Engineer: The target is a carrier domain-containing protein from Catellatospora coxensis: MTEHPMTEDSVFRVVRTQICEVMDGLRPDDVTLDDRLADLGADSIDRMDVVAGAQRQLGLELEPRRFAGVSDIRSLVATLHAALSEQSRHPGGQAVPR

The starting antibody Fv, numbered sequentially along each chain, is: VH: QVQLVQSGAEVKKPGASVKVSCKASGYTFTRRNIHWVRQAPGQGLEYMGWIHPKIGRTNYAQKFQGRVTMTRDTSISTVYMEVRRLRSDDTAVYYCATENKGLDVWGQGTLVTVSS VL: DIVMTQSPSSLSASVGDRVTITCRASQNIENYLHWYQHEPGKAPKLLIYAASNLQGGVTSRFSGSGSGTDFTLTISTLQPEDFATYYCLQDYGSPLTFGGGTKVDIK

A model of the two together, with the target as the first chain:
Amino acid sequence: MTEHPMTEDSVFRVVRTQICEVMDGLRPDDVTLDDRLADLGADSIDRMDVVAGAQRQLGLELEPRRFAGVSDIRSLVATLHAALSEQSRHPGGQAVPR
Amino acid sequence: QVQLVQSGAEVKKPGASVKVSCKASGYTFTRRNIHWVRQAPGQGLEYMGWIHPKIGRTNYAQKFQGRVTMTRDTSISTVYMEVRRLRSDDTAVYYCATENKGLDVWGQGTLVTVSS
Amino acid sequence: DIVMTQSPSSLSASVGDRVTITCRASQNIENYLHWYQHEPGKAPKLLIYAASNLQGGVTSRFSGSGSGTDFTLTISTLQPEDFATYYCLQDYGSPLTFGGGTKVDIK
């Protein structure tokens, strides 16, 4: 069985892209998995925009409670990646946006 | 219309300092970083650093670390760039620019001349 | 710092010529590469952002291509107003860095 090409690193690159699009002045090189969005200068609206943008790019629409344990970029990536793994196991699946 | 308007030209002696202003309009000032770039006579474009106007976070290119200070005044949508301990090779046109998919909007430039 | 190596440093061309200018990054910068036109006495002008996207209001004679480490700016049919110096800029990492520039002169 061929694994879906979305690795955690691929999910991280999507999240990083959203962070850099939402937050002026951050470079891809400035963003690590151990950073917290607040420590990078994101307010609550910025954080919501990052999460919403990442979900849109990944073809996800998760309930807000799925993010309750998210404290840093690593946990955000892990949450999104786990959701993608769940989605890829569903029969008759929904198209994953590219 | 997004616009950046810079303060006027300056003539300085070596050892002095200069503070160039950059007033922004036409967008939400706190949502875009302001970058500074200079060009000395006969030289290419040289990146100096940026400031995040909302939180005041700055990042300076290594060459300017310790001599350059960037600040902002959000009440008048203005950033400032100060170069201390001026030398003759600091003579340049200094530009501010907004960031939105590259450095898309630039100020008109400020000539700073350093001569004895 | 990410070093941007731009070539050629200068070239002479005639109106109507096809001109290509290249930039090479010292590391993978994905598509975080932008192209600027600069005339003395004027502010730099963004032509192409994110390697290949034409900035609004810029003539379609300009195009960009490449990703990773190798990038190209092309002027399909050089016009009198295109004689200027061209710069690439990376914004993948801090500090942002420009290429050394390419001066395009009339032949």
């Amino acid at each position: 069985m061929t694994e879906h090409p979305m690795t955690e690193d691929s999910v991280f690159r999507v999240v990083r892209t959203q962070i850099c699009e939402v937050m002026d002045g951050l470079r891809p090189d400035d963003v690590t998995l151990d950073d917290r969005l607040a420590d990078l200068g994101a307010d609550s609206i910025d954080r919501m925009d990052v999460v919403a943008g990442a979900q849109r790019q990944l073809g996800l629409e998760l309930e807000p409670r799925r993010f309750a344990g998210v404290s840093d970029i690593r946990s955000l990536v892990a949450t999104l990646h786990a959701a993608l793994s769940e989605q890829s196991r569903h029969p008759g699946g929904q198209a994953v946006p590219r | 219309q997004v616009q950046l308007v810079q303060s006027g030209a300056e003539v300085k002696k070596p050892g002095a300092s200069v503070k160039v202003s950059c007033k922004a309009s036409g967008y939400t000032f706190t949502r875009r970083n302001i970058h500074w770039v200079r060009q000395a006579p006969g030289q290419g474009l040289e990146y100096m650093g940026w400031i995040h106007p909302k939180i005041g976070r700055t990042n300076y290119a290594q060459k300017f670390q310790g001599r350059v200070t960037m600040t902002r005044d959000t009440s008048i949508s203005t950033v400032y760039m100060e170069v201390r301990r001026l030398r003759s090779d600091d003579t340049a046109v200094y530009y501010c620019a907004t960031e939105n998919k590259g450095l898309d909007v630039w100020g008109q430039g400020t000539l700073v001349t350093v001569s004895s | 710092d990410i070093v941007m190596t731009q070539s050629p440093s200068s070239l002479s061309a005639s109106v109507g010529d096809r001109v290509t200018i290249t930039c090479r990054a010292s590391q993978n910068i994905e598509n975080y590469l932008h192209w600027y036109q600069h005339e003395p006495g004027k502010a730099p002008k963004l032509l192409i952002y994110a390697a290949s996207n034409l900035q609004g209001g810029v003539t379609s004679r300009f195009s960009g291509s490449g990703s990773g480490t190798d990038f190209t700016l092309t002027i399909s049919t050089l016009q009198p107003e295109d004689f200027a110096t061209y710069y690439c800029l990376q914004d993948y990492g801090s500090p942002l860095t420009f290429g050394g520039g390419t001066k395009v002169d009339i032949k």

Analyst: Every structure here is computed, and every effect reflects how a predicted interface is rated, with nothing measured.

Engineer: What does the first trial, VL G93S in CDR-L3, do?

Analyst: It is predicted to improve binding greatly. Glycine only grazes the target's R27 and D29, whereas serine rests against D29 and hydrogen-bonds to it, plausibly because a small hydroxyl suits an aspartate. VH W50 gains contact with target G25, though VH R31 loses its salt bridge to target D46. This becomes the working design.

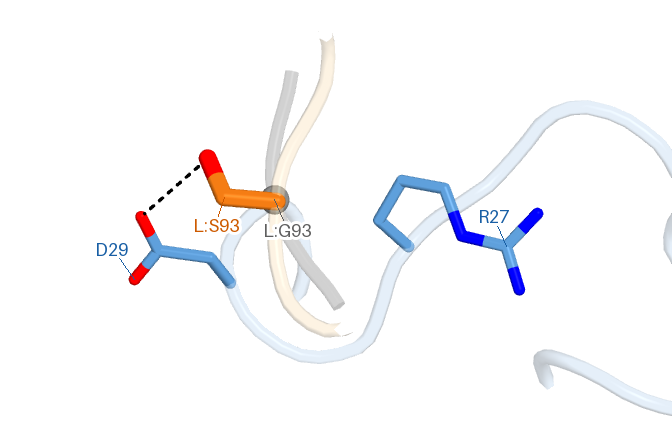
VL G93S near target R27 and D29, with the old side chain gray, the new one orange and target residues blue. The close-ups each come from a single predicted structure, whose polar contacts are dashed; some don't hold up in repeat predictions, and the text doesn't count them.

Engineer: What about VH E99Y, in CDR-H3?

Analyst: That ranks far lower. Glutamate forms a salt bridge with the target's R27. Tyrosine gives that up and lies against G25, L26 and R27, with the antibody in a different pose. We keep the glutamate.

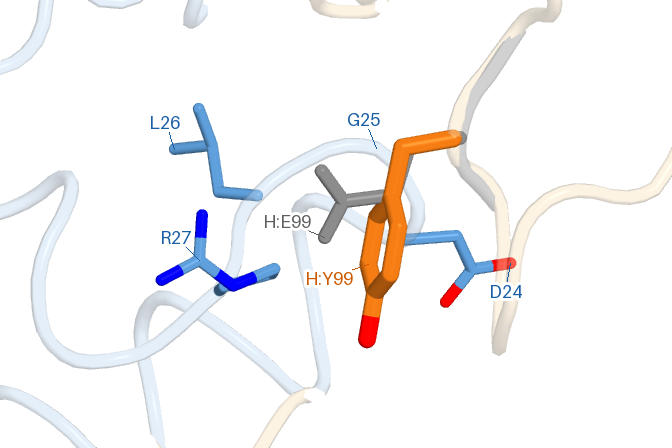
VH E99Y with target D24, G25, L26 and R27, the old binder overlaid on the new pose.

Engineer: And VH E99Y together with VH D104N, also in CDR-H3, and VL D91G in CDR-L3?

Analyst: The predicted effect is positive, and all three edits join the working design. The pose shifts, and VH Y99 lies against the target's D24 and R27, hydrogen-bonding to R27. VL G91 loses the aspartate's salt bridge to R27 but keeps the backbone hydrogen bond. VH 104 has no steady contact before or after. VH R31 now pairs with target D43 and D46 and touches I45.

Since tyrosine alone ranks lower, its context matters. Glycine may make room for the ring, but the two accompanying edits cannot be separated.

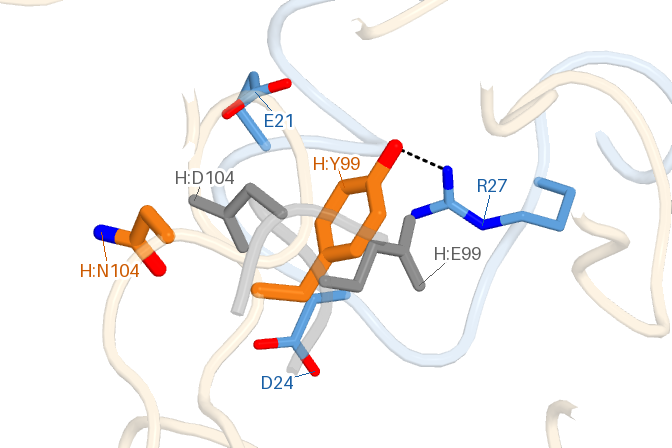
VH E99Y and D104N with target E21, D24 and R27.

Engineer: How does VL Y92E, in CDR-L3, fare?

Analyst: It is expected to be a much weaker binder. Tyrosine covers the target's P28 and D29, and its backbone hydrogen-bonds to that of D29. Glutamate yields no reliable pose, so I can only infer that losing the ring and putting an acid near D29 is unfavorable.

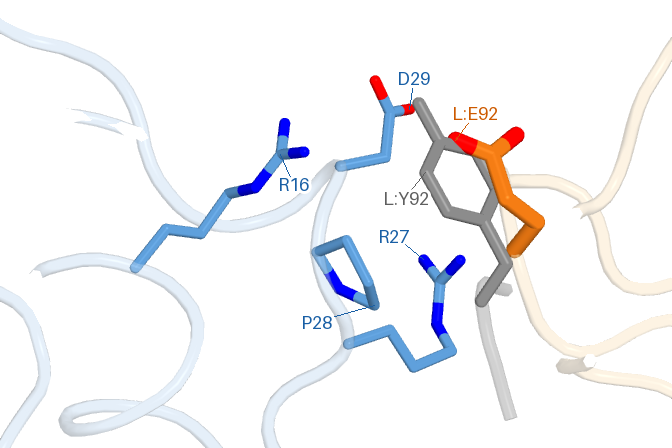
VL Y92E with target R16, R27, P28 and D29.

Engineer: What happens with VL E30W, in CDR-L1?

Analyst: Predicted binding suffers badly. Glutamate pairs with R16 on a target helix, while tryptophan only brushes R13 and R16. The salt bridge from VH K54 to target D43 also goes. Bulk seems a poor substitute for negative charge beside these arginines.

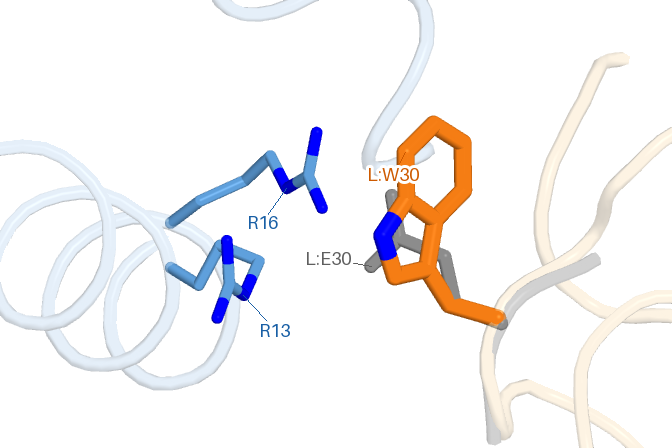
VL E30W with target R13 and R16.

Engineer: And VH R31K, in CDR-H1?

Analyst: The design ranks lower. Arginine forms salt bridges with the target's D43 and D46 and leans on I45, but lysine holds no steady contact. Charge alone appears insufficient, perhaps because arginine's broad guanidinium group spans the acids better.

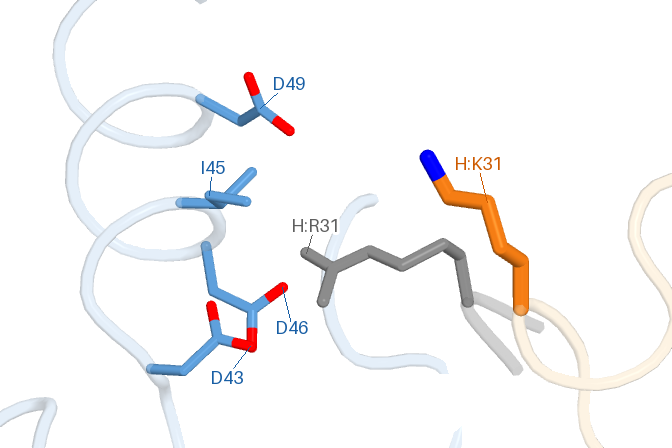
VH R31K with target D43, I45, D46 and D49.

Engineer: What if VH Y99E, VL G91D and VL S93G restore those starting residues?

Analyst: The predicted effect is strongly negative. VH E99 and VL D91 regain salt bridges to the target's R27, but the tyrosine's packing and the serine's bond to D29 disappear. VH R31 also lets go of target D43 and I45. Only VH D104N remains from the accepted edits, so it evidently cannot sustain the gain alone.

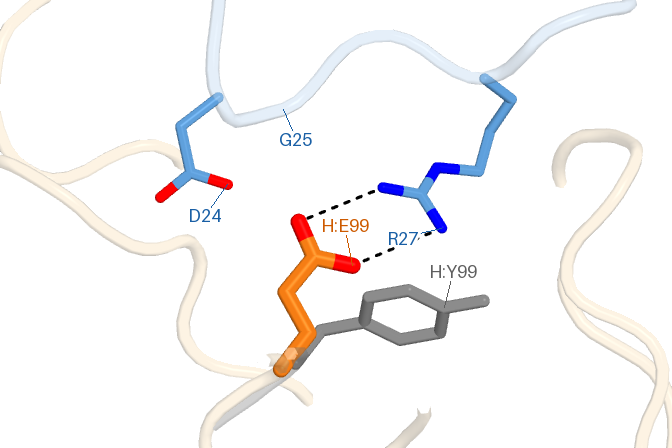
VH Y99E with target D24, G25 and R27, the old binder overlaid on the new pose.

Engineer: What does VL Y32L, in CDR-L1, do?

Analyst: It ranks far below the working design. Tyrosine hydrogen-bonds to the target's T17 and sits against P28. Leucine still touches the proline but cannot make that bond, which suggests hydrophobic contact is only part of the job.

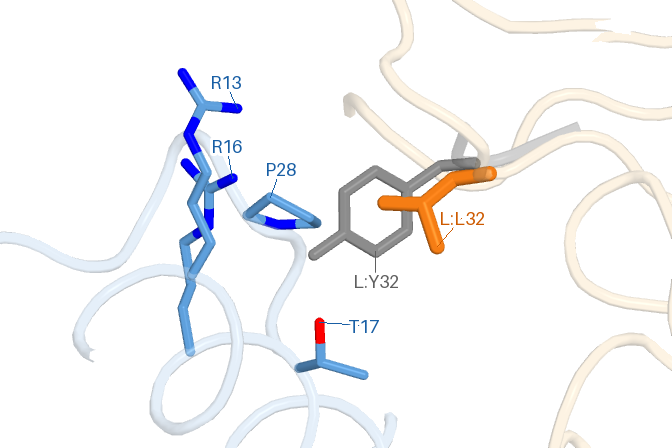
VL Y32L with target R13, R16, T17 and P28.

Engineer: And VL Y32R at the same position?

Analyst: Arginine is predicted to impair binding severely. No dependable pose emerges to compare with tyrosine's hold on the target's T17 and P28. A positive charge near target R13 and R16 could be unwelcome, though that is conjecture.

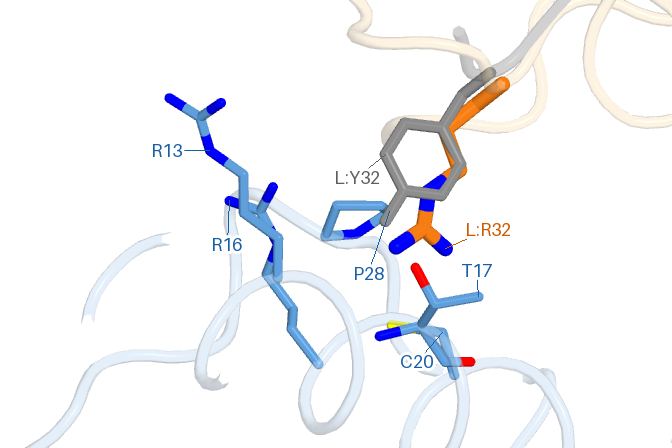
VL Y32R with target R13, R16, T17, C20 and P28, the variant overlaid on the earlier pose.

Engineer: How about VH R32G, in CDR-H1?

Analyst: Expect a much weaker binder. Arginine forms a salt bridge with the target's D24 and a hydrogen bond to the backbone of E21. Glycine hardly reaches D24, and neighboring VH N33 loses its packing there too. The long, basic side chain probably helps seat the CDR against this acidic spot.

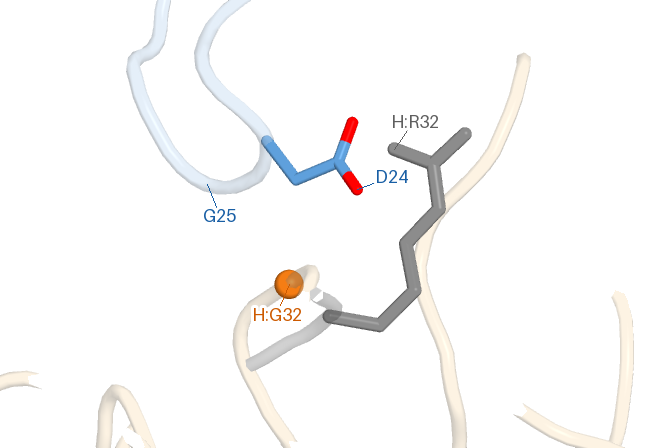
VH R32G with target D24 and G25, the old binder overlaid on the new pose.

Engineer: What about VH R32F, VH Y99D and VL Y32F together?

Analyst: The combination ranks much lower, and the pose shifts. VH F32 touches the target's D24 without arginine's polar bonds. VH D99 trades the ring's contacts for a salt bridge to R27. VL F32 meets C20 and P28 but lacks the hydroxyl that bonds to T17. Each edit gives something up, so none can be singled out.

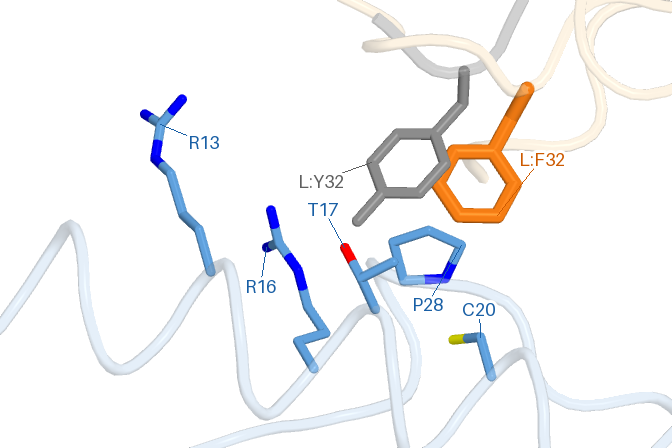
VL Y32F with target R13, R16, T17, C20 and P28.

Engineer: What does VH H52Y, in CDR-H2, do?

Analyst: It is expected to be a stronger binder, and it becomes the working design. Neither histidine nor tyrosine touches the target steadily. VH R32 gains packing against target D24, while VH N33 loses a hydrogen bond to it. The effect may be indirect, as the contacts don't clearly explain it.

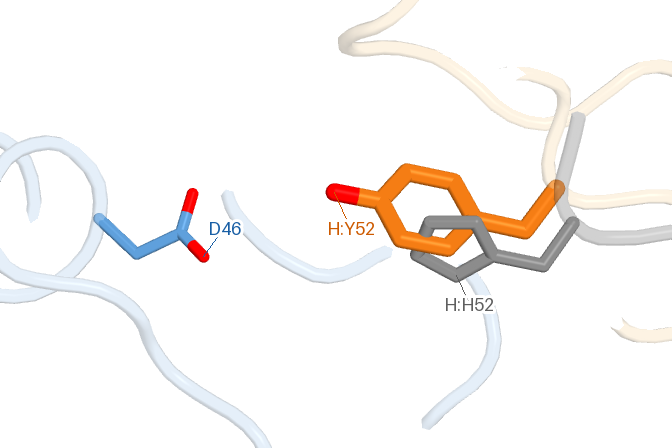
VH H52Y with target D46.

Engineer: And VH R31N, VH Y99S and VL G91N as a set?

Analyst: They are predicted to impair binding greatly. VH N31 loses arginine's hold on the target's D43, I45 and D46, and VH S99 loses tyrosine's hold on R27. Both only skim D24. VL N91 keeps the backbone bond to R27. The shorter VH side chains probably lack reach, though the trial isolates neither.

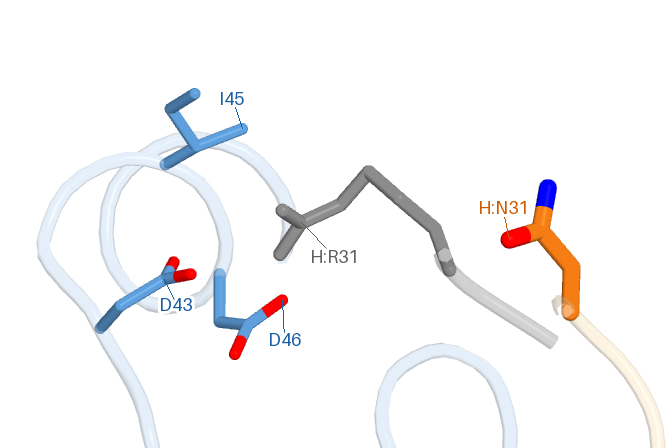
VH R31N with target D43, I45 and D46.

Engineer: How does VH W50Q, in CDR-H2, compare?

Analyst: Its predicted effect is negative. Tryptophan lies against the target's G25, whereas glutamine makes only glancing contact with D24 and G25. VL L96 gains contact with target R27, but VH Y99 loses D24. Glycine leaves the target's backbone exposed, which likely suits a broad, flat ring.

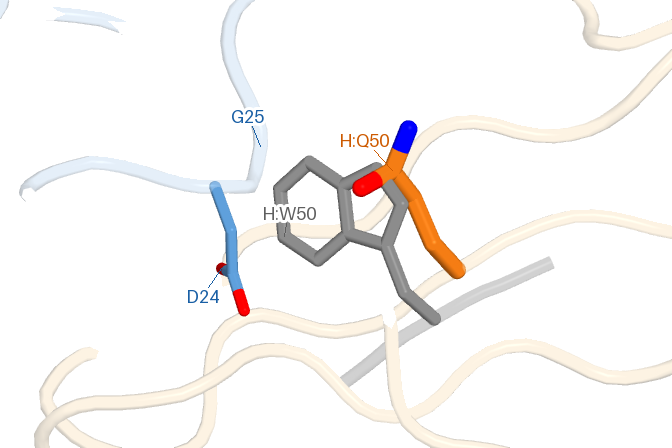
VH W50Q with target D24 and G25.

Engineer: What happens with VL Y92L?

Analyst: It ranks far lower. Leucine keeps the backbone hydrogen bond to the target's D29 but loses the packing against P28 and D29, and several CDR-H1 contacts go as well. Since both leucine and glutamate fall short, the ring itself seems to matter.

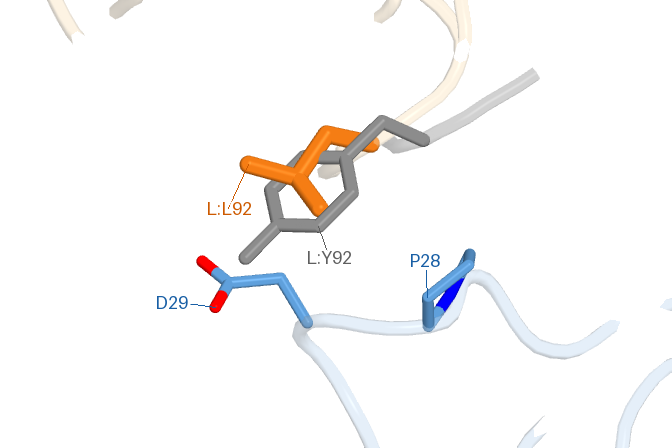
VL Y92L with target P28 and D29.

Engineer: And VH Y99M?

Analyst: The prediction is for a much weaker binder. Methionine keeps none of tyrosine's steady contacts with the target's D24 and R27. VH N100 gains a hydrogen bond to D24, but VH R32 loses its salt bridge and packing there. A flexible, nonpolar chain apparently cannot replace the ring and hydroxyl in this pose.

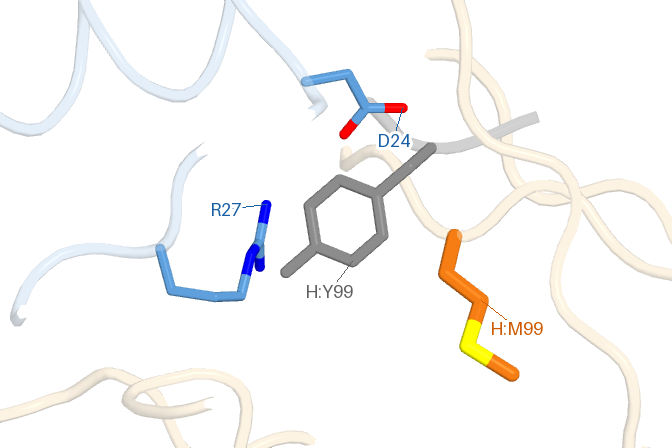
VH Y99M with target D24 and R27.

Engineer: What about VH W50N with VL Y32D and VL Y92Q?

Analyst: The predicted effect is heavily negative, with no trustworthy pose. These edits remove the rings that meet the target's G25, T17, P28 and D29. The result agrees with the single edits at those positions, but their shares of the loss are unknown.

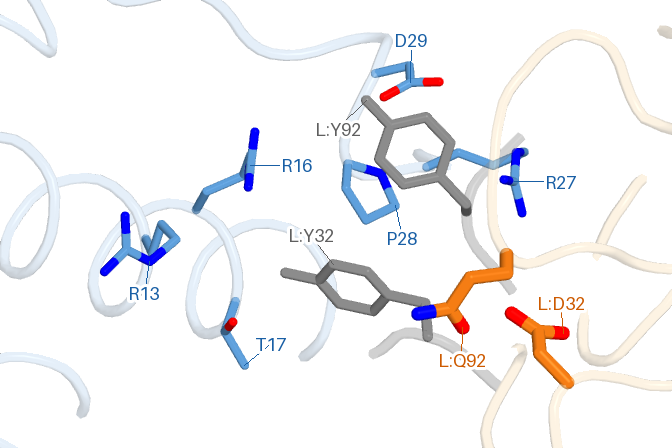
VL Y92Q and Y32D with target R13, R16, T17, R27, P28 and D29.

Engineer: How do VH Y99E, VL G91D and VL S93G fare with VH Y52 present?

Analyst: Again they rank far lower. VH E99 forms a salt bridge with the target's R27, VL D91 makes only the backbone bond to it, and VL G93 loses the hydrogen bond to D29. VH Y52 now touches target D24, but VH R31 loses D43, I45 and D46. The working design stands.

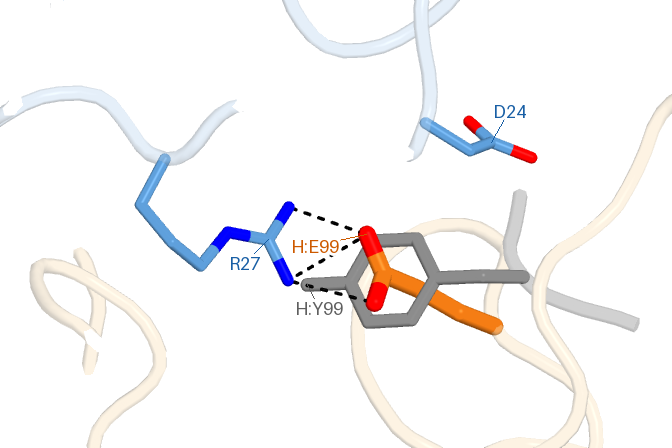
VH Y99E with target D24 and R27.

Engineer: Which design is best overall?

Analyst: The one carrying VH H52Y, E99Y and D104N with VL D91G and G93S. It ranks far above the start, and its interface is predicted with confidence. Its sequences are: VH: QVQLVQSGAEVKKPGASVKVSCKASGYTFTRRNIHWVRQAPGQGLEYMGWIYPKIGRTNYAQKFQGRVTMTRDTSISTVYMEVRRLRSDDTAVYYCATYNKGLNVWGQGTLVTVSS VL: DIVMTQSPSSLSASVGDRVTITCRASQNIENYLHWYQHEPGKAPKLLIYAASNLQGGVTSRFSGSGSGTDFTLTISTLQPEDFATYYCLQGYSSPLTFGGGTKVDIK

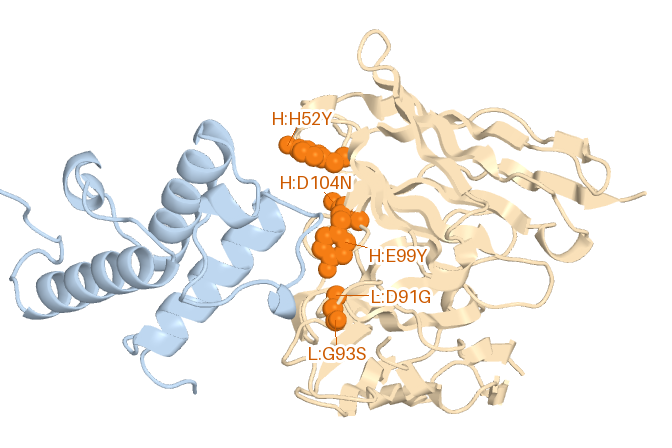
The final complex, with the target pale blue, the binder pale orange and the side chains that differ from the start as orange spheres.

Engineer: So what does this target want from a binder?

Analyst: The predictions favor a grip centered on the target's stretch from D24 to D29, with matching charges on either side. Aromatic residues carry the middle: VH W50 on G25, VH Y99 on D24 and R27, VL Y92 on P28 and D29, and VL Y32 on P28 with a hydrogen bond to T17. A small hydroxyl at VL 93 suits D29. VH Y99 is favored in company with VL G91 and VH N104, and VH Y52 helps for unclear reasons.

For charge, they favor arginine at VH 31 facing the target's D43 and D46, arginine at VH 32 facing D24, and glutamate at VL 30 facing R16. VH K54 also pairs with D43, though no trial edits it.

They argue against swapping the contact rings for aliphatic or polar side chains, removing those charges, or treating lysine as equivalent to arginine at VH 31. Nor is a salt bridge always preferable: the designs that put an acid back at VH 99 to meet R27, always alongside other edits, all rank far lower.